# Reading a nanobody's grip on a two-helix surface

## The starting design and how it sits

The target is proteasome assembly chaperone 4 from Glomeromycetes, a protein of the family that helps proteasomes assemble; the sequence may be just one domain of it. The binder is a nanobody, a single antibody domain that reaches its target mainly through three loops, CDR1, CDR2 and CDR3. Nothing here has been tested at the bench: the structures are computed, and so is every effect on binding.

Target sequence: MPSEPTTPLCKVYNSTHLFINQKVLFQITTFEDSAFIWVGVAENEVLGNLAVAMPPISSRNNNNNIKASATTILTKDLTETSKQFGQKLATKFKKQFFVSFNLPSNADQMMFSFAEKKVISMINEIWIP

Starting binder sequence: QVQLVESGGSLVQPGGSLRLSCAASGRIDDTYRIGWFRQAPGKEREFVAAIQLLDGDTNYADSAKGRFTLSRDNTKNTVYLQMNSLKPDDTAVYYCAAADSLFALNLPEFYDYWGQGTQVTVSS

In silico complex, binder last:
């Protein structure tokens, strides 16, 4: 190559937000057409769940559309939250996502909704000029 | 932007049936949750039912279970609330709401878009 880029091709974004008394940690690693989403809790940071989601595919004639799909790669707790969230993100943003959603086993739907909204807010800040 | 228009509110007798429609203008995709709320005079807004468009999962308030059914018509971008066995206590303004959330079920503050409401009156 005549020259090499001086800027990394991936970027890492971190944030921390408080849900009631629990610090929730967010890390998004972006690539050109995909992202890795990790969500965890302070003082129990794990990577116990992982799913991959592929964006929707439209044919040129628009006759055979393939919906966004997701599959579980790793699960610690029989939940499908990482898979479901990955499918939503791939549908919404038309990109590939790896999602690792690691909230406590006693997390309720309000905690999941909180984390969901924070991730989407971060992605919107990253990919909306 | 999403805009929601409710229709189908009417006066009905106790024991009757009514179907409410929530038509979305603009684009609603499968990542949205659509909810129905209601508000009787002098009372706070209360959850009735919601459907998650991604997988079709539905959730109903205890007061609605067994009597109300949500359905969706993808070709018209419309969600329906079928209400059977109506009681005077069901009298209220019914609101359709939309949220970009997999998890926000019962709380109005999680819904970003709201319709203007349609009046349902159940009178003996």
């Amino acid at each position: 190559m005549p020259s090499e880029p001086t800027t990394p091709l991936c970027k890492v974004y971190n944030s921390t937000h408080l849900f009631i008394n629990q610090k929730v940690l967010f890390q998004i690693t972006t690539f050109e057409d995909s992202a890795f989403i990790w969500v965890g809790v302070a003082e129990n940071e794990v990577l116990g769940n992982l799913a991959v989601a592929m964006p929707p595919i439209s044919s040129r004639n628009n006759n055979n559309n393939i919906k966004a799909s997701a599959t579980t790669i790793l699960t610690k707790d029989l939940t499908e939250t990482s898979k479901q969230f990955g499918q939503k993100l791939a549908t919404k943003f038309k990109k590939q996502f790896f999602v690792s959603f690691n909230l406590p086993s006693n997390a309720d739907q309000m905690m999941f909704s909180f984390a969901e909204k924070k991730v989407i807010s971060m992605i919107n800040e990253i990919w909306i000029p | 932007q999403v805009q929601l228009v409710e229709s189908g509110g009417s006066l009905v007798q106790p024991g009757g049936s009514l179907r409410l429609s929530c038509a979305a203008s603009g684009r609603i995709d499968d990542t949205y949750r659509i909810g129905w709320f209601r508000q009787a005079p002098g009372k706070e807004r209360e959850f009735v039912a919601a459907i998650q468009l991604l997988d079709g999962d539905t959730n109903y308030a205890d007061s609605a279970k067994g009597r109300f059914t949500l359905s969706r018509d993808n070709t018209k971008n419309t969600v329906y609330l079928q209400m059977n066995s109506l009681k005077p206590d069901d009298t209220a303004v019914y609101y359709c709401a939309a949220a970009d959330s997999l998890f926000a079920l019962n709380l109005p503050e999680f819904y970003d878009y709201w319709g203007q409401g349609t009046q349902v009156t159940v009178s003996s």

Residues are numbered sequentially along each chain as shown, not by an antibody numbering scheme.

What does the binder face? Mostly two target helices. One offers T81, Q84, F85, K88 and K92; the other offers Q109, M110, S113, E116 and K117. So the surface mixes greasy patches with charge, much of it positive.

CDR3 does most of the work. The binder's D100 forms salt bridges with the target's K88 and K92, S101 hydrogen-bonds to E116, and L102 and F103 lie across both helices. Further along, the binder's L107 and F110 rest on the target's M110. From the other loops, T31 in CDR1 touches K88, T91 and K92, while L54 in CDR2 sits against K88.

## CDR2 and the crown of CDR3

How is predicted binding affected by L54I/L102M, one swap in CDR2 and one in CDR3? Positively, and the pair is carried forward. L54 sat on the target's K88; I54 rests on K67 instead. L102 touched Q84, F85, K88 and E116, and M102 keeps Q84 and F85, along with the backbone hydrogen bond to E116. Elsewhere, the binder's D29 gains a salt bridge with K92. Both new side chains are still greasy, so the gain probably comes from a better fit rather than new chemistry, but the two swaps can't be separated.

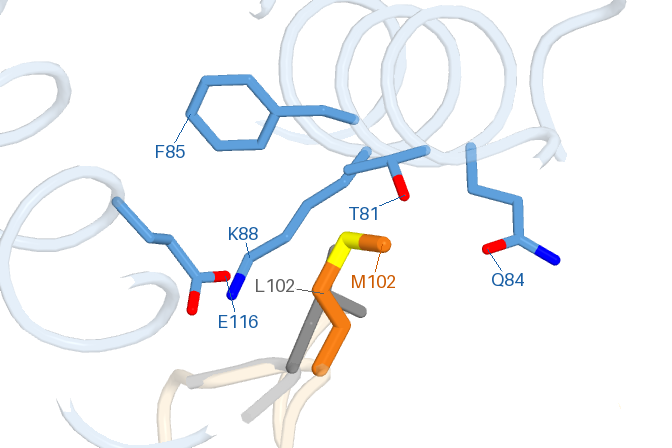
Close-up of L102M, with the old side chain in gray, the new one in orange, and target residues T81, Q84, F85, K88 and E116 in blue. The close-ups each come from a single predicted structure, whose polar contacts are dashed; the discussion ignores those that don't recur across predictions.

Does the L53W/A104G variant, which puts a large aromatic in CDR2 and removes a methyl group in CDR3, still hold onto the target as well as before? Yes, and the model expects it to hold better, so both swaps join the working design. Position 53 has no steady target contact before or after, so the contacts give W53 no obvious role. At 104, the alanine lay against the target's Q109, and the glycine makes a backbone hydrogen bond to that same residue. Glycine's small size and flexibility may let the loop come close enough for this.

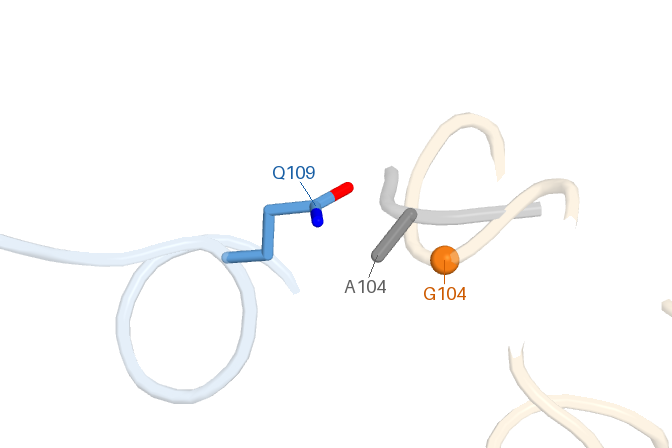
Close-up of A104G, with target residue Q109.

## CDR1 and its neighbour, position 101

How would you characterise the effect of D30Y/S101Y, two tyrosines brought in at once, on binding to the target? Unfavourable: predicted binding suffers badly, and the working design stays as it was. D30 had no steady contact to lose, but S101 held a hydrogen bond to the target's E116. With both tyrosines in place, the model no longer settles on a trustworthy placement, so there are no new contacts to read. A likely reason is bulk: a tyrosine is far larger than the serine that fitted beside E116. Either swap could be responsible.

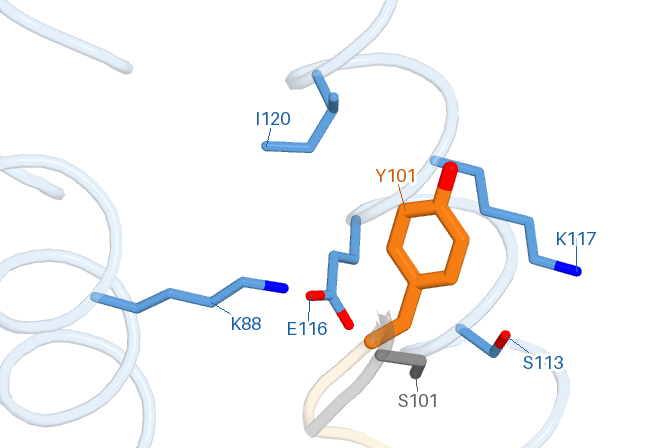
Close-up of S101Y, with target residues K88, S113, E116, K117 and I120.

Is the predicted binding lower or higher after T31W/S101N? Much lower, and the pair is dropped. This time the pose can be read. T31 touched K88, T91 and K92 on the target; W31 keeps the two lysines but loses T91. S101 gave a hydrogen bond to E116, while N101 only grazes K88, S113, E116 and K117. M102 does gain contact with E116, which evidently doesn't make up the difference. The lost hydrogen bond may be part of the cost, though the tryptophan's share is unknown.

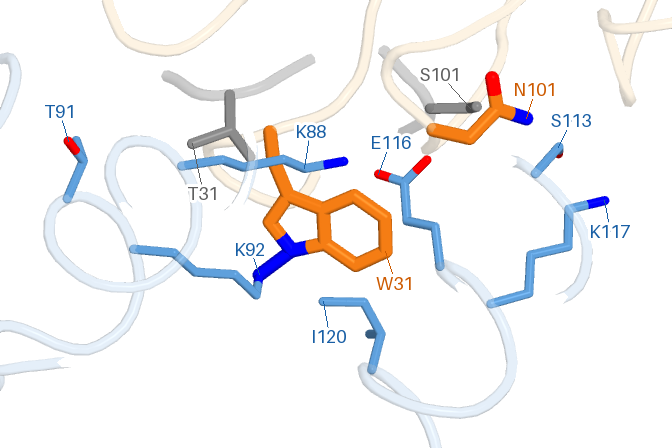
Close-up of T31W and S101N, with target residues K88, T91, K92, S113, E116, K117 and I120.

## The centre of CDR3

How is predicted binding affected by S101L/F103G, which makes one position greasy and strips the other bare? Very negatively, so neither swap is kept. S101 had its hydrogen bond to E116, and F103 lay against the target's F112, S113 and E116. The variant has no dependable pose. Glycine has no side chain with which to replace the phenylalanine's contacts, which is a plausible cause, but the leucine came along with it and can't be cleared or blamed.

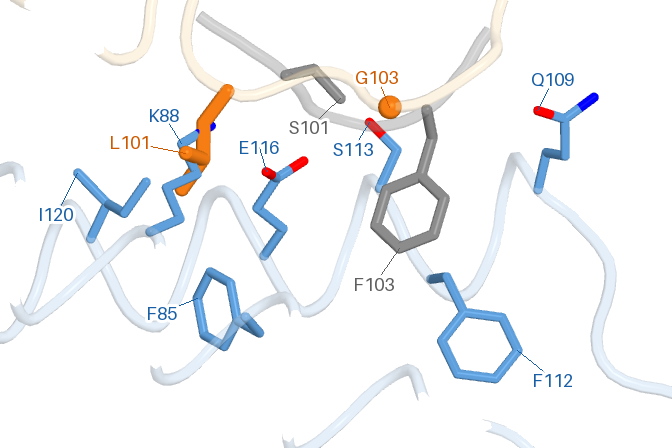
Close-up of F103G and S101L, the variant laid onto the earlier design's pose, with target residues F85, K88, Q109, F112, S113, E116 and I120.

Does the D100L/F103L variant still hold onto the target as well as before? No, the model has it holding on far less well, and the working design is unchanged. D100 paired its negative charge with the target's K88 and K92, and its backbone also hydrogen-bonded to K88. A leucine can't form those salt bridges, which probably matters next to two lysines. Again no confident placement emerges, and F103 has changed too, so the blame is shared for now.

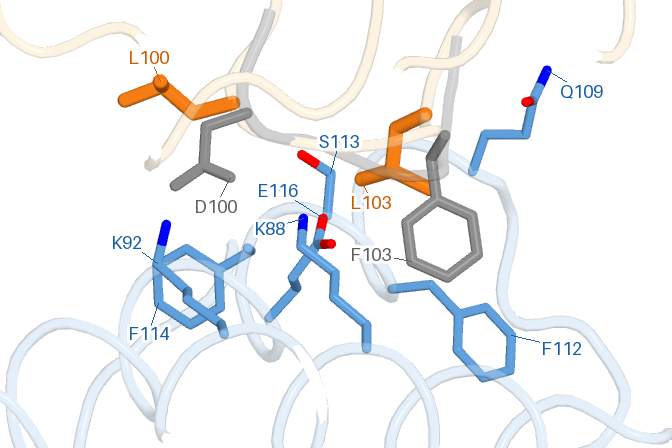
Close-up of F103L and D100L, the variant laid onto the earlier design's pose, with target residues K88, K92, Q109, F112, S113, F114 and E116.

What if F103L is made by itself: how would you characterise its effect on binding? Unfavourable: predicted binding suffers, though less severely than with D100L alongside, and the swap is not kept. That comparison suggests D100L does harm of its own. L103 reaches T81, F85, F112 and E116 on the target, where F103 touched F112, S113 and E116, so the leucine is hardly short of partners. But the whole pose shifts. D29 loses its salt bridge with K92, and T31 loses K88 and T91; in return D30 pairs with K92, Q52 meets K88 and I54 meets K92. The smaller side chain may simply fill this spot less well, with the surroundings as they are.

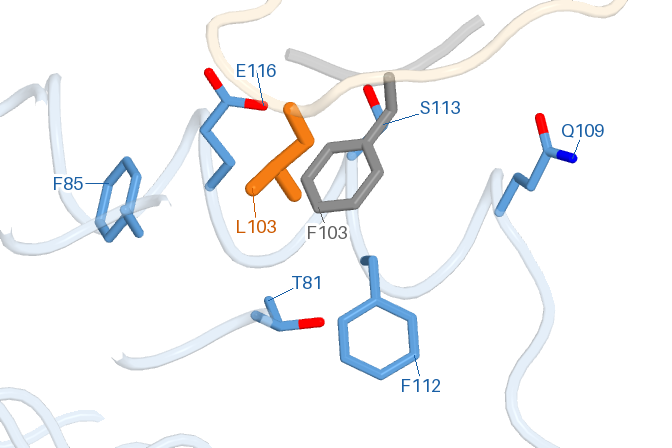
Close-up of F103L, with target residues T81, F85, Q109, F112, S113 and E116.

Is predicted binding lower or higher after Y32F/F103L, which repeats that leucine and removes a hydroxyl group in CDR1? Lower, and the working design stands. Y32 only brushed the target's K92, and F32 has no steady contact at all. L103 finds the same four target residues as it did alone, and the pose shifts again, with D29's salt bridge to K92 and two of T31's contacts gone. Since F103L alone also weakens predicted binding, the tyrosine's hydroxyl need not be the reason; Y32F at least brings no visible rescue.

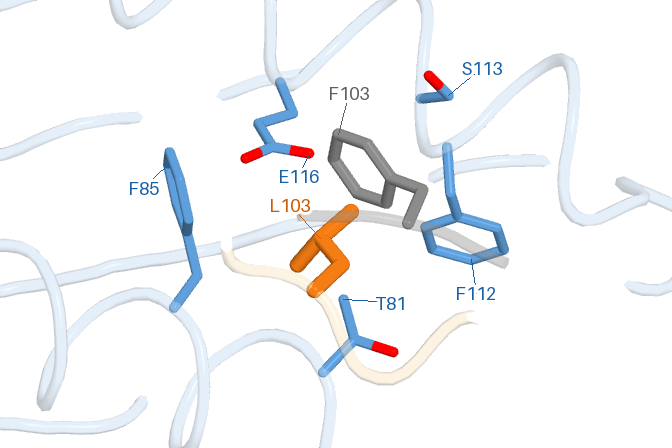
Close-up of F103L, the old binder laid onto the new pose, with target residues T81, F85, F112, S113 and E116.

## The two ends of CDR3, and CDR1 again

How is predicted binding affected by S101N/D112F? Very negatively, and both swaps are set aside. S101 hydrogen-bonded to the target's E116, and D112, at the far end of CDR3, formed a salt bridge with K117. Phenylalanine has no charge to offer that lysine, a reasonable suspect for the loss. The model gives no reliable pose, however, and N101 was changed in the same step.

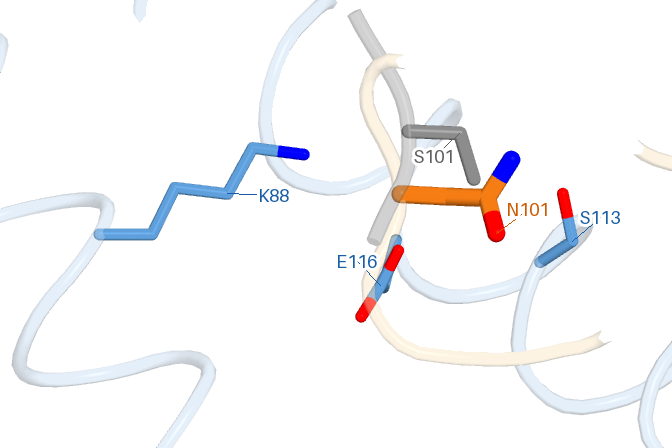
Close-up of S101N, with target residues K88, S113 and E116.

Does the D30V/A99V variant, with a valine in CDR1 and another at the start of CDR3, still hold onto the target as well as before? Yes, and by the model's reckoning better, so both valines are carried forward. D30 had no steady contact; V30 makes only slight ones, with the target's N65 and T91. A99 touched nothing on the target, and neither does V99. The contacts explain little of this gain. Losing an unpartnered charge at position 30 might help, but that is a guess.

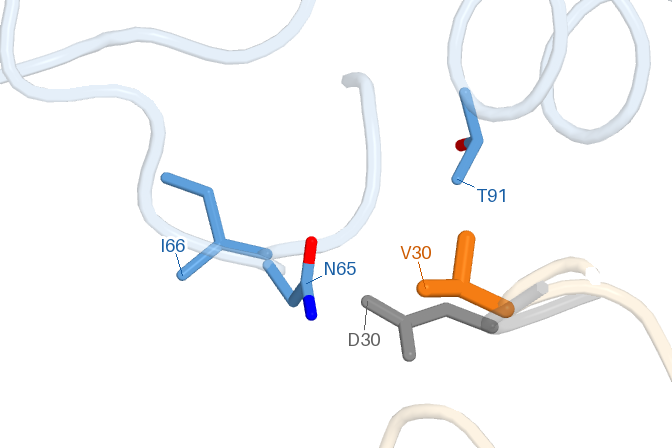
Close-up of D30V, with target residues N65, I66 and T91.

## Back to the lysines and the glutamate

How would you characterise the effect of D100N/G104S on binding to the target? Unfavourable: predicted binding drops sharply, and the working design is kept. Asparagine is close to aspartate in size but carries no charge, so it can't keep the salt bridges with K88 and K92. That fits the earlier trouble with leucine at 100. G104, meanwhile, had its backbone hydrogen bond to Q109, and the serine may disturb it. With no confident pose, the two effects can't be told apart.

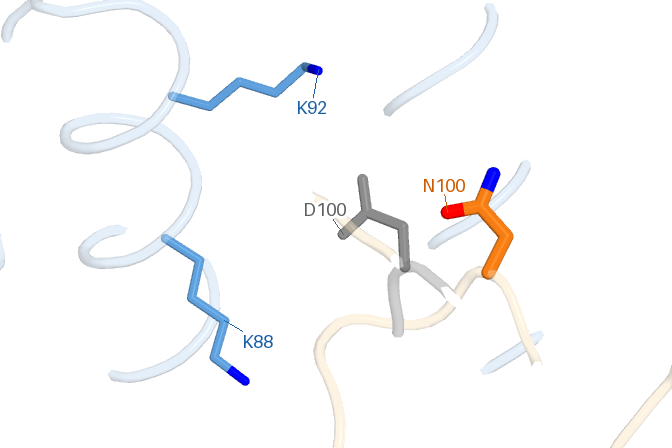
Close-up of D100N, with target residues K88 and K92.

Is predicted binding lower or higher after S101L/F103L, two leucines together? Higher, and the pair enters the working design. S101 gives up its hydrogen bond to E116, but L101 settles among K88, L89, K92 and I120 on the target. L103 now touches T81, Q84, F85, K88 and E116, and adds a backbone hydrogen bond to E116. The pose shifts: D100 loses its links to K88 but packs against K92, Q52 gains a hydrogen bond to K88, and M102 trades Q84 for S113.

Didn't F103L fail earlier? It did, without L101 beside it. Perhaps the second leucine buries enough extra greasy surface to make the shifted pose worthwhile. S101L was not tried with F103 left in place, so the credit belongs to the pair.

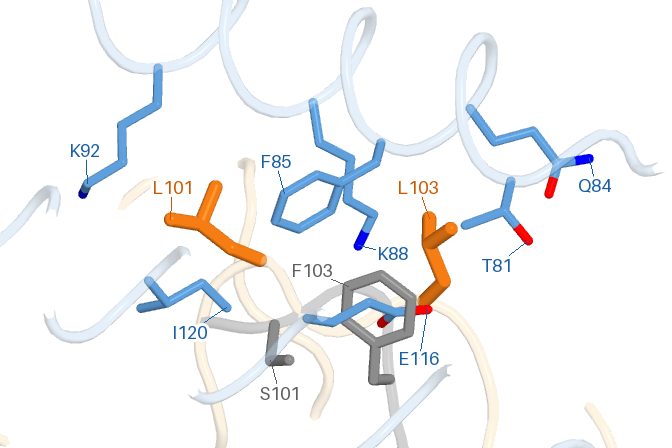
Close-up of F103L and S101L, the old binder laid onto the new pose, with target residues T81, Q84, F85, K88, K92, E116 and I120.

## Behind the contact surface

How is predicted binding affected by R33A, which cuts a long, charged side chain down to a methyl group? Positively, and the swap is kept. Yet neither R33 nor A33 has a steady contact with the target. What changes is elsewhere: N106 gains a hydrogen bond to the target's Q109, L107 packs against Q109, and the binder's F110 reaches F114, while L105 lets go of Q109 and M110. The swap may act indirectly, by giving neighbouring parts of the binder more room, but the contacts don't show how.

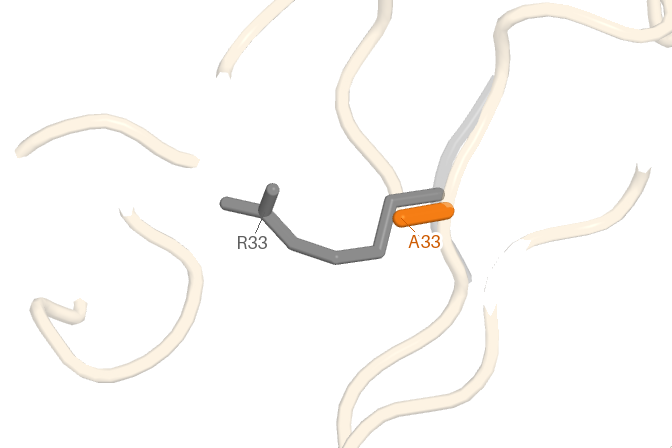
Close-up of R33A, where no target residue is close enough to be drawn.

## The loop at K67 and the outer helix

Does the I54V/N106H variant still hold onto the target as well as before? No, much less well according to the model, so the working design keeps I54 and N106. I54 lay against the target's I66 and K67, and valine, one carbon shorter, may not fill that space. N106 hydrogen-bonded to Q109, and histidine is bulkier. No trustworthy pose remains to show which swap does the damage.

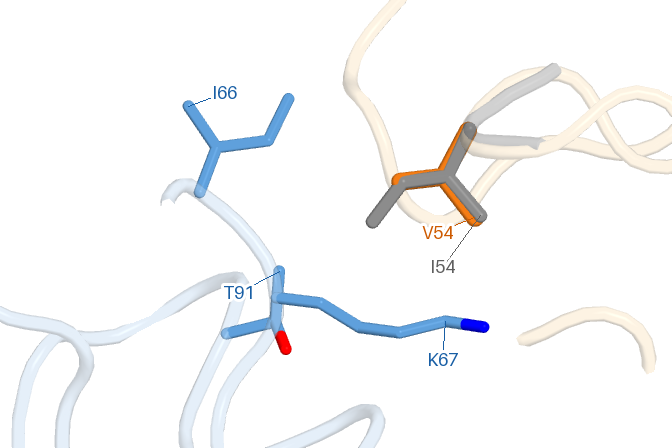
Close-up of I54V, the variant laid onto the earlier design's pose, with target residues I66, K67 and T91.

How would you characterise the effect of M102Y, made alone, on binding to the target? Unfavourable: predicted binding suffers heavily, and M102 stays. The methionine sat among S113, E116, K117 and I120. Tyrosine is bulkier and more rigid, and probably doesn't fit there; the model finds no confident placement for it. Here, at least, there is no second swap to share the blame.

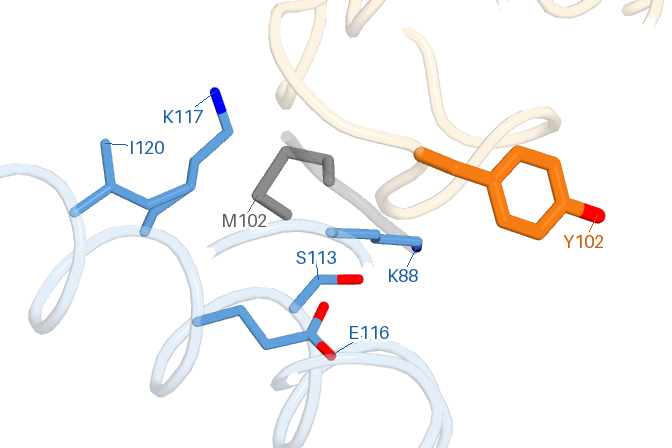
Close-up of M102Y, with target residues K88, S113, E116, K117 and I120.

## What this target wants from a binder

The best design is therefore the one that has R33A as its last accepted swap, and it is predicted to bind far better than the start.

Best design: QVQLVESGGSLVQPGGSLRLSCAASGRIDVTYAIGWFRQAPGKEREFVAAIQWIDGDTNYADSAKGRFTLSRDNTKNTVYLQMNSLKPDDTAVYYCAAVDLMLGLNLPEFYDYWGQGTQVTVSS

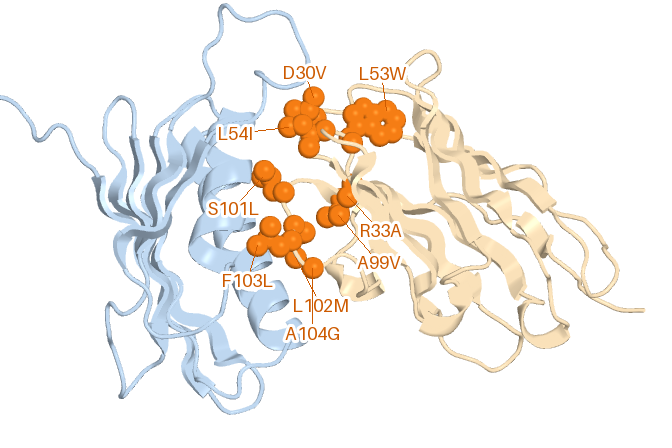
The whole complex, target in pale blue and binder in pale orange, with the side chains that differ from the start shown as orange spheres.

So what do the predictions favor? First, a flexible or compact greasy core in CDR3. M102 sits by S113, E116, K117 and I120, and a tyrosine there is strongly disfavored. Leucines at 101 and 103 work as a pair, spanning both helices; leucine at 103 without its partner does worse than phenylalanine. Tyrosine and asparagine at 101 appear only in failing variants, always with another swap, so the case against them is suggestive rather than settled.

Second, negative charge facing the lysines. D100 pairs with K92, and both attempts to neutralize it go badly, though never in isolation. D112 pairs with K117, and its one replacement, also made in company, fails. D29 and D55 form salt bridges with K92 and K67 and were never changed, so keeping them is sensible rather than proven.

Third, support at the edges. I54 rests on I66 and K67, where a snug greasy side chain seems to suit. N106 hydrogen-bonds to Q109, while the binder's L107 and F110 cover M110 and its surroundings. T31 touches T91 and K92, and the only variant with tryptophan there fares poorly.

What should a designer avoid? On these predictions, bulky aromatics forced into the middle of CDR3, and the loss of acids that face lysines. It also pays to look beyond direct contacts: R33A improves the prediction without touching the target at all.